Mutations in a minibinder against a peptidyl-prolyl cis-trans isomerase

Target, a peptidyl-prolyl cis-trans isomerase or one domain of it: MKKTLILVALIASILTSHAAPPAKYVRIITPKGECLLKLYDETPLHRDNFTKLVREGYFKDLLFHRVIQHFMIQGGDPNSRYAAEKQRLGEGGPEYTIPAEFNDSLFHKKGAIGAARDNNPAKASSGSQFYLVQGRTFTDSGLDSLEQLRLGGRKIPPYQREVYKTLGGTPHLDQSYTVFGELVSGIAVVDSIAAVQTDRYDRPLQDQRMDMVMLTRREAINFEREQAGLPPHNGIFTKFFDLFKPKY

Starting minibinder, 92 residues: MLEIEALIIVENGIVDVFVTLKAEDGSLYFAEGYYDPETLRVHILFNVGSLNIIVFDEDGEYYYFDDIPGIDISEDELIDELERQAEEEVSK

The predicted pose of the binder on its target:
Amino acid sequence: MKKTLILVALIASILTSHAAPPAKYVRIITPKGECLLKLYDETPLHRDNFTKLVREGYFKDLLFHRVIQHFMIQGGDPNSRYAAEKQRLGEGGPEYTIPAEFNDSLFHKKGAIGAARDNNPAKASSGSQFYLVQGRTFTDSGLDSLEQLRLGGRKIPPYQREVYKTLGGTPHLDQSYTVFGELVSGIAVVDSIAAVQTDRYDRPLQDQRMDMVMLTRREAINFEREQAGLPPHNGIFTKFFDLFKPKY
Amino acid sequence: MLEIEALIIVENGIVDVFVTLKAEDGSLYFAEGYYDPETLRVHILFNVGSLNIIVFDEDGEYYYFDDIPGIDISEDELIDELERQAEEEVSK
Repeated sequence: MKKTLILVALIASILTSHAAPPAKYVRIITPKGECLLKLYDETPLHRDNFTKLVREGYFKDLLFHRVIQHFMIQGGDPNSRYAAEKQRLGEGGPEYTIPAEFNDSLFHKKGAIGAARDNNPAKASSGSQFYLVQGRTFTDSGLDSLEQLRLGGRKIPPYQREVYKTLGGTPHLDQSYTVFGELVSGIAVVDSIAAVQTDRYDRPLQDQRMDMVMLTRREAINFEREQAGLPPHNGIFTKFFDLFKPKY
Repeated sequence: MLEIEALIIVENGIVDVFVTLKAEDGSLYFAEGYYDPETLRVHILFNVGSLNIIVFDEDGEYYYFDDIPGIDISEDELIDELERQAEEEVSK
């Protein structure tokens, strides 16, 4: 009886560990491969707006129109869908902005997604333009210089400095642009797109078009269970997880 | 005439470019970027969203480069000059 109650409680505990809604995940489909993006619950305005745009098909056939090696790849300009060869881009987006959602624990590590913006005092984000961080690695000396010269004396937390020294990123954007997610697979796709040849305005000479698809709630639950070392709910989702595992 | 001075810092294969611009009225404006010696290109990294160059003044207020009082060069001419100064410094 006690062993049966303990087993039932353990099973219920395992099942209830997934009762809370999972994070939102987005498949990003590019000519160089696929990424899996996790949207942060800590940035609900950016998460909800991006989710809405993905579900509307807003990003379908848009370009990564500005690509800079050792920095980032940028997209989300709706004017890029039917852009002519060599057309200048970067001016488009919905007529609204998203209020900044700065968080001290969210930073521009390699694989982060940030919201692009024009200059404005509130640092409000574009409704649609975003970037995926490629970045570079730093030394302690390089980070010390950055803190003095670009960050206005702001100190980067030690655990974030370690990430910038190993994984890399773009620390000069921290607390100035909203970070609202991260790639959980396919970071190498960012490197491949960042390395393409570009024109003087950083537009790829060969178009790098995207599409985006939300994971279903069940797919997201099973992805999170796999990351936690838990079995999936059924075999269909085992095949799904194999599709999202890094292949290179 | 707009005076352009770049401070070039080379560390770990990265070439950082710190730009000081002095307008004819003596006002100072600043920008930050890097030089890629493989492509011979300067990239201004301060903003992510606009193709137009953004600079800041001594009080930290941001302006489009084209809006600097008395501006007499284009963004392309600025980038060409920064690339010249960065190449010269890297060649030392």

The site on the target combined hydrophobic residues, including Ile68, Phe71, Tyr131, Leu173 and Tyr177, with polar and charged ones such as Asn119, Arg136, Thr139, Arg150, Arg200 and Asp202. The binder met it with several strands, a helix and a loop containing Leu45 and Val48. All structures here were models of the target with its binder, and all outcomes were predicted from them rather than measured. Each candidate was compared with its parent, the best design up to that point.

1. Asp76Lys, in the binder's helix, was predicted to weaken binding greatly. Asp76 had formed a salt bridge and a backbone hydrogen bond with target Arg200. The candidate could not be placed reliably on the target, so its contacts were unknown, but a positive lysine facing that arginine probably turned attraction into repulsion.

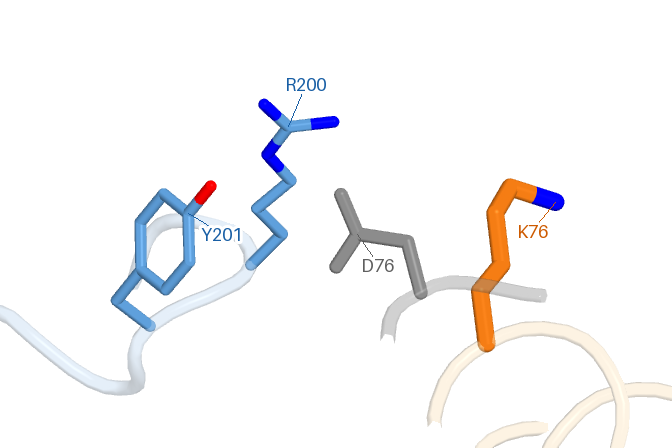
Asp76Lys beside target Arg200 and Tyr201, with the old side chain in gray, the new one in orange and target residues in blue. Here and below, any dashes link polar atoms that lie close in one sampled model; only those that persist from model to model count as bonds in the text.

2. Glu11Thr in the first strand and Arg41Asn in the fourth were together computed to be unfavorable. In the parent, Glu11 hydrogen-bonded to target Thr139, and Arg41 to the backbone of target Asp199 and Arg200. Shorter, neutral side chains may have fallen short of these partners, but no dependable complex emerged, and neither mutation could be blamed alone.

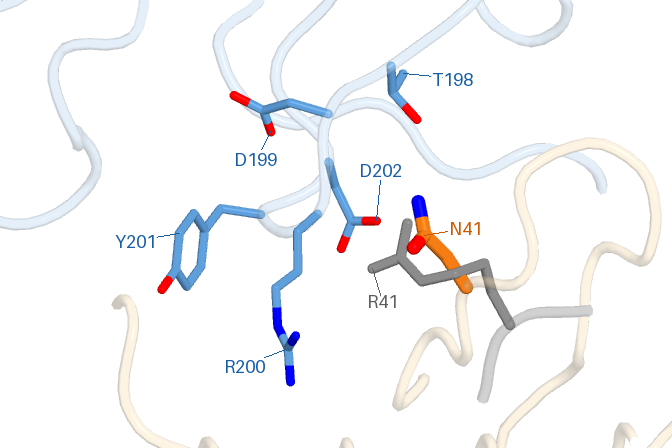
Arg41Asn with the target loop from Thr198 to Asp202.

3. With Glu11Lys alone, predicted binding was weaker. The glutamate had offered a hydrogen bond acceptor to target Thr139, a role that a lysine side chain cannot fill. A positive charge may also have been poorly suited to the neighborhood of target Arg136, although the candidate's position was too uncertain to show this.

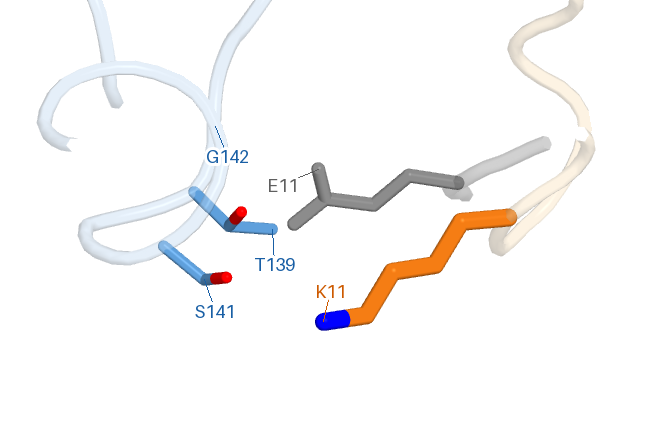
Glu11Lys laid onto the parent's pose, with target Thr139, Ser141 and Gly142.

4. His43Tyr, in the fourth strand, was computed to be strongly unfavorable. The binder's histidine had rested against target Ile68 while hydrogen-bonding to target Asp202. Tyrosine is larger and carries its polar group farther out, so it plausibly could not do both jobs in the same space. The modeling gave no trustworthy arrangement against which to check that idea.

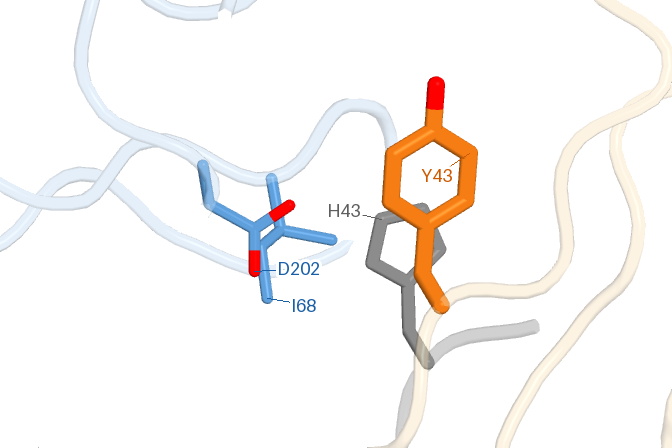
His43Tyr with target Ile68 and Asp202.

5. Glu11Leu was paired with Ile14Arg in the second strand, and predicted binding was much weaker. Leucine could not preserve the side-chain hydrogen bond to target Thr139, and Ile14, which had lain against target Arg136, now carried the same charge as that neighbor. Either change could have hurt, and the candidate's binding geometry remained unresolved.

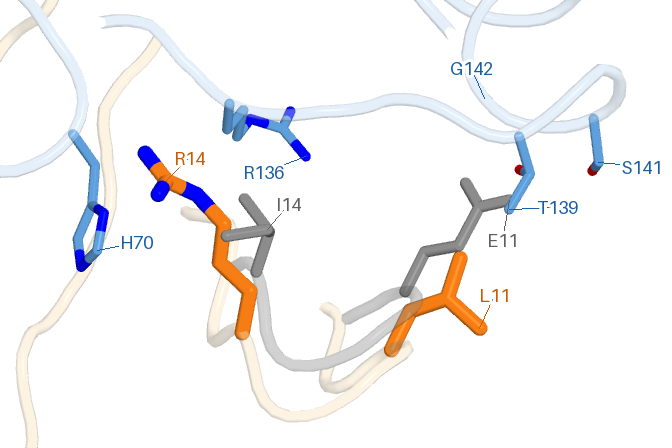
Glu11Leu and Ile14Arg with target His70, Arg136 and Thr139.

6. Glu11Asp and the loop mutation Leu51Asp were together predicted to strengthen binding. Asp11 kept the hydrogen bond to target Thr139 and added a salt bridge to Arg136 and hydrogen bonds to the backbone of Thr139 and Gly142. Next to it, binder Asn12 gained hydrogen bonds to target Thr137. Leu51 had only grazed the target, whereas Asp51 formed a salt bridge with target Arg88. Both carboxylates thus found arginine partners, which presumably outweighed a lost backbone hydrogen bond between binder Asp76 and target Arg200, though their separate shares were unknown. This candidate became the parent.

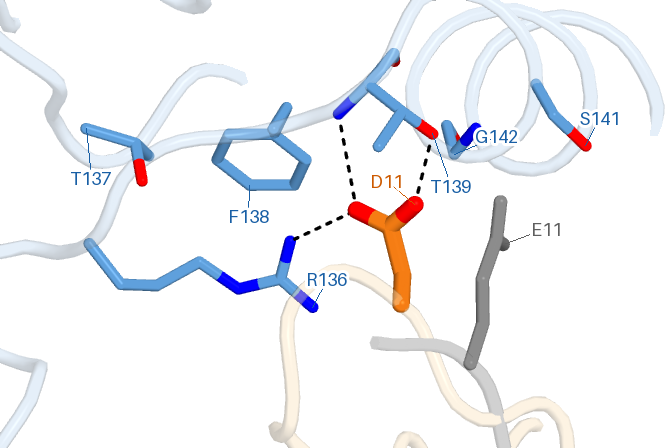
Glu11Asp with target Arg136, Thr137, Thr139 and Gly142.

7. Ile54Asn, in the fifth strand, left predicted binding about the same. The isoleucine had packed against target Asn119, and the asparagine hydrogen-bonded to it instead. Among other losses, binder Tyr62 gave up its own backbone hydrogen bond to that residue, so the change looked like an even trade. The parent was kept.

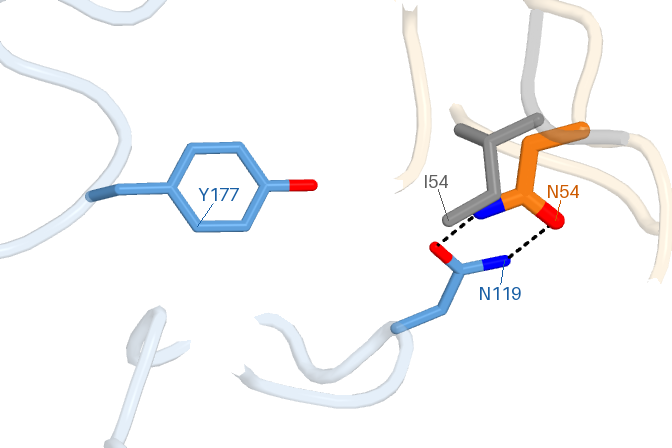
Ile54Asn with target Asn119 and Tyr177.

8. Asp51Pro, combined with Glu61Lys in the sixth strand, was predicted to weaken binding. Proline gave up the salt bridge to target Arg88 and only brushed the loop bearing it. Binder position 61 had no lasting contact with the target before or after. The missing salt bridge was the more visible explanation, although the charge reversal at 61 could also have mattered near so many target arginines.

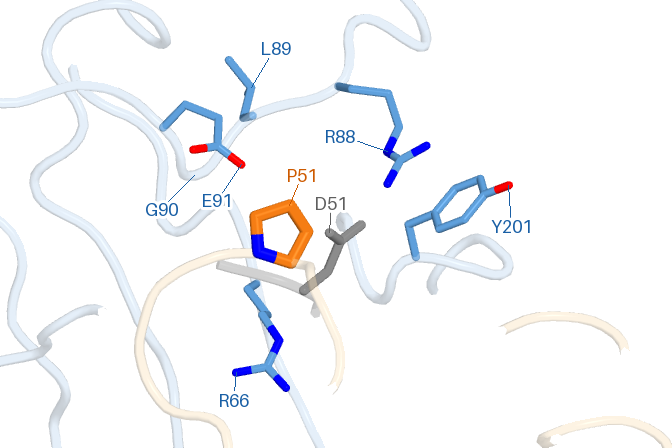
Asp51Pro with target Arg66, Tyr201 and the loop from Arg88 to Glu91.

9. The candidate carrying Leu7Glu in the first strand and Asn47Asp in the loop was computed to be unfavorable. Binder position 7 remained at the fringe of target Leu149, and position 47 kept its backbone hydrogen bond to target Arg66. Neither new acid gained a salt bridge, while binder Val48 lost its packing against target Phe71. Adding charge without a partner may have been costly, but the two mutations could not be separated.

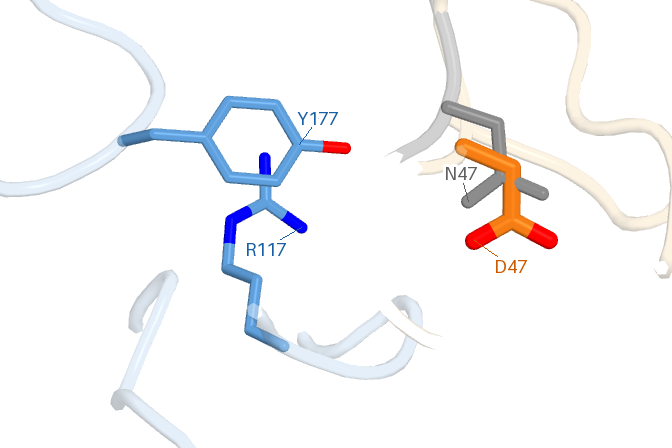
Asn47Asp with target Arg117 and Tyr177.

10. For Leu7Tyr, predicted binding was weaker. Leucine had made glancing contact with target Leu149, and tyrosine found no steady partner. Contacts elsewhere shifted both ways: binder Leu45 lost its backbone hydrogen bond to target His172, for example, while binder Ile44 gained one to target Arg66. These changes did not clearly explain the result.

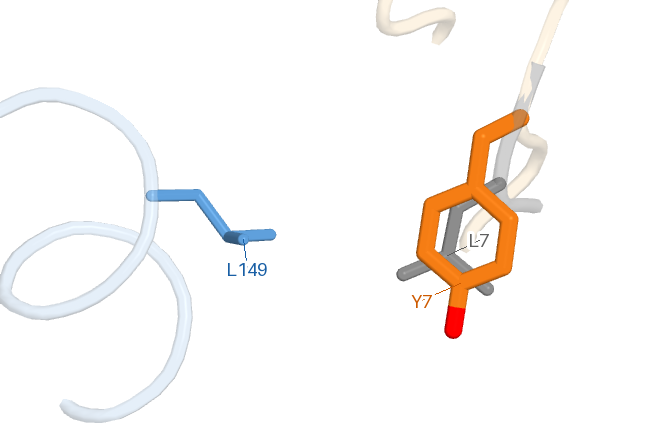
Leu7Tyr with target Leu149.

11. Asp11Glu, together with Tyr34Phe in the third strand, was predicted to weaken binding. Glutamate retained hydrogen bonds to target Thr139 and Gly142 but lost the salt bridge to Arg136, and binder Asn12 let go of the backbone of target Thr137. Phe34 still lay against target Ile68, without the tyrosine's hydrogen bond to the Gln69 backbone. The shorter acid appeared to fit position 11 better, though this pair did not isolate the effect.

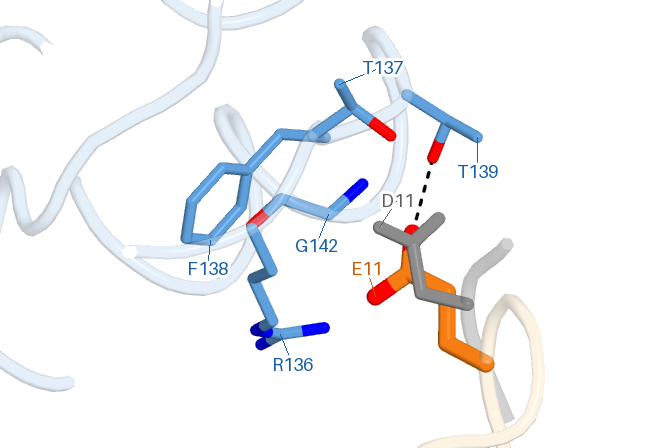
Asp11Glu with target Arg136, Thr137, Thr139 and Gly142.

12. Phe46Asp, in the binder's loop, was computed to be strongly favorable. Phenylalanine had leaned on target His172. Aspartate instead formed a salt bridge with target Arg150 and preserved the backbone hydrogen bond to target Tyr177. Binder Tyr62 also gained a hydrogen bond to Arg150, while binder Phe18 and Ala31 lost their contacts with it. Pairing with the arginine's charge was apparently worth more than the aromatic packing it replaced, and the mutation was carried forward.

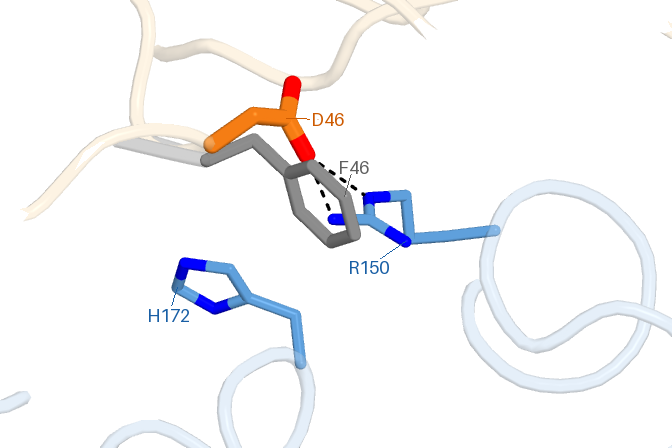
Phe46Asp with target Arg150 and His172.

13. When Asp46Ala was made in the new parent, predicted binding was much weaker. Alanine scarcely reached target Arg150 and Tyr177, and both the salt bridge and the backbone hydrogen bond disappeared. Binder Tyr62 and Tyr64 also lost hydrogen bonds, to target Arg150 and Asn119 respectively. This suggested that the benefit of Asp46 came from its carboxylate, since simply doing without the bulky ring was not enough.

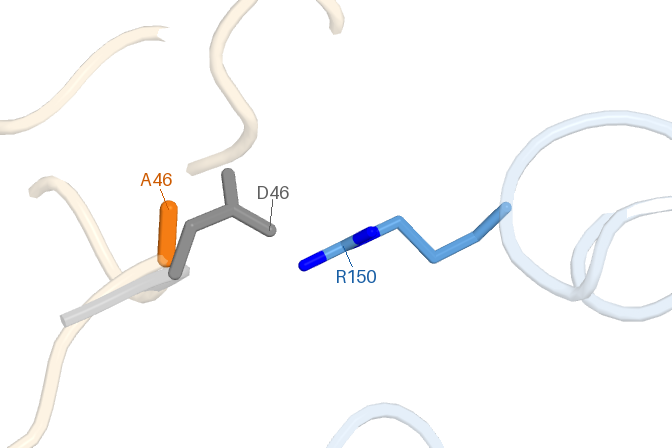
Asp46Ala with target Arg150.

14. Tyr34Ile was predicted to strengthen binding. In this parent the tyrosine packed against target His70, whereas isoleucine only skimmed Ile68, Gln69 and His70. The gains appeared elsewhere, as a backbone hydrogen bond from binder Asp11 to target Arg136 and a salt bridge from binder Arg41 to target Asp202. A smaller, beta-branched residue suits a strand and may have let the sheet settle better, but its own contacts did not account for the improvement. This candidate became the parent.

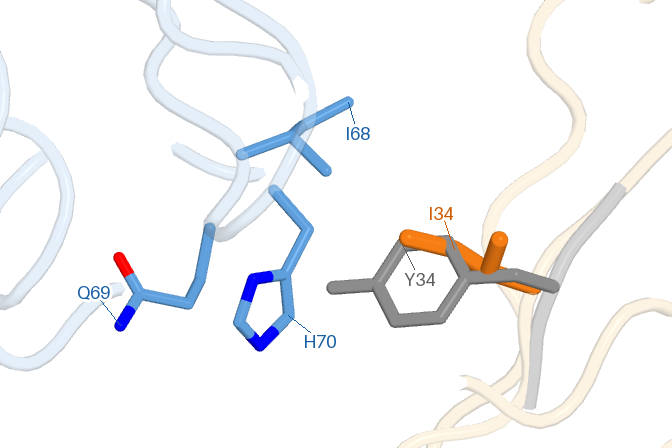
Tyr34Ile with target Ile68, Gln69 and His70.

15. Phe56Leu, in the fifth strand, was computed to be roughly neutral. Both side chains packed against target Arg150, suggesting that this contact did not require an aromatic ring. Binder Glu32 and Tyr62 exchanged their polar contacts with Arg150 for hydrogen bonds to target His172 and Ser176 respectively. Phe56 was retained.

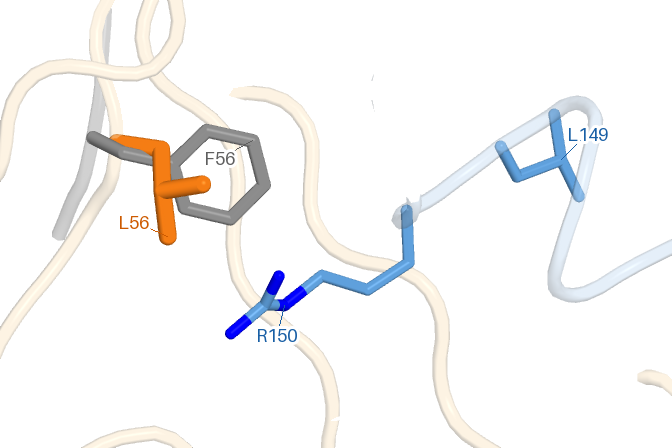
Phe56Leu with target Leu149 and Arg150.

16. With Glu32Gln in the third strand and Asn47Gln in the loop, predicted binding was essentially unchanged. Gln32 still lay against target Arg150 and His172 but could not form the salt bridge to the arginine. Position 47 swapped its backbone hydrogen bond to target Arg66 for a bond to the backbone of target Asn119, and binder Val48 gained contact with target Gln74. Losses and gains may have canceled, and neither mutation was kept.

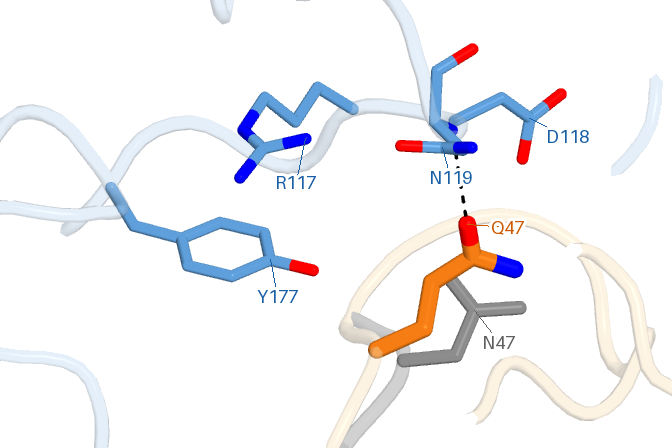
Asn47Gln with target Arg117, Asp118, Asn119 and Tyr177.

17. Arg41Thr made little difference to predicted binding. The arginine had hydrogen-bonded to the backbone of target Arg200 and formed a salt bridge with target Asp202, while threonine made no persistent contact. Those interactions may have only just repaid the cost of ordering and desolvating a long, charged side chain. The parent stayed as it was.

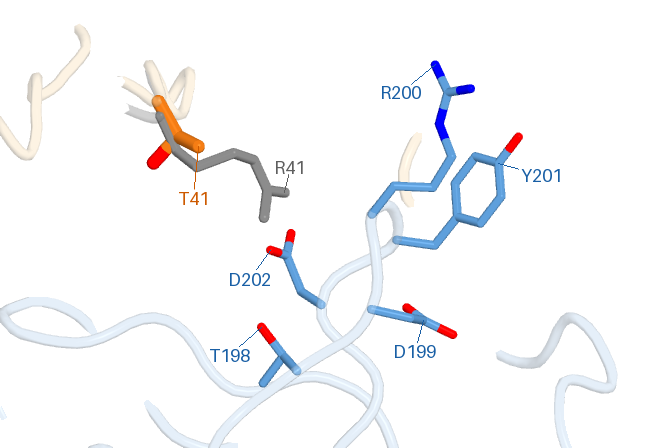
Arg41Thr with the target loop from Thr198 to Asp202.

The best design overall was candidate 14: MLEIEALIIVDNGIVDVFVTLKAEDGSLYFAEGIYDPETLRVHILDNVGSDNIIVFDEDGEYYYFDDIPGIDISEDELIDELERQAEEEVSK

It differed from the start by Glu11Asp, Tyr34Ile, Phe46Asp and Leu51Asp. Its predicted binding was much stronger than that of the starting design, and its interface was modeled with confidence.

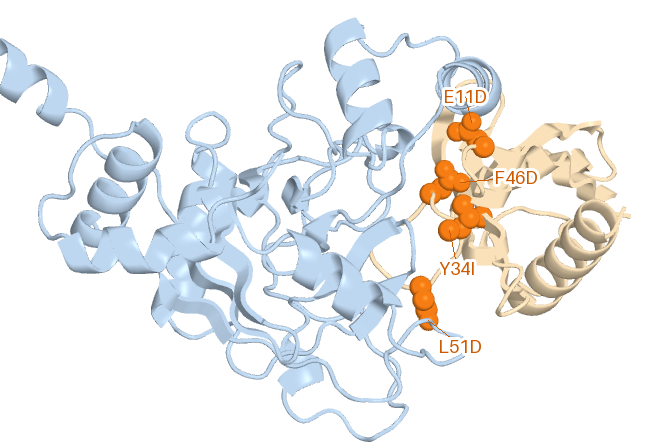
The final complex, with the target in pale blue, the binder in pale orange and the side chains that differ from the start as orange spheres.

Taken together, the predictions favored a binder that placed carboxylates where they could pair with the target's arginines. The clearest cases were binder Asp46 at target Arg150, where phenylalanine and alanine both fared far worse, and binder Asp76 at target Arg200, where lysine did too. Binder Asp11 at target Arg136 and binder Asp51 at target Arg88 fitted the pattern, although their support came from paired mutations. Binder Asp16 and Asp80 made further salt bridges but were never varied.

The favored models also seated the binder's hydrophobic Leu45 and Val48 against target Phe71 and its neighbors, with backbone hydrogen bonds holding that loop in place; neither residue was mutated. In the binder's sheet, histidine was much preferred to tyrosine at position 43, between target Ile68 and Asp202, and isoleucine was preferred to tyrosine at 34. Binder positions 41, 54 and 56 tolerated the single mutations tried, so a visible contact did not always mark an important side chain.

The predictions argued against lysine at binder positions 11 and 76, against tyrosine at 7 and 43, and, less directly, against arginine at 14. Extra negative charge was not enough in itself, since the acids introduced together at 7 and 47 formed no salt bridge and were computed to be unfavorable. The acids in the favored designs were those with a target arginine within reach.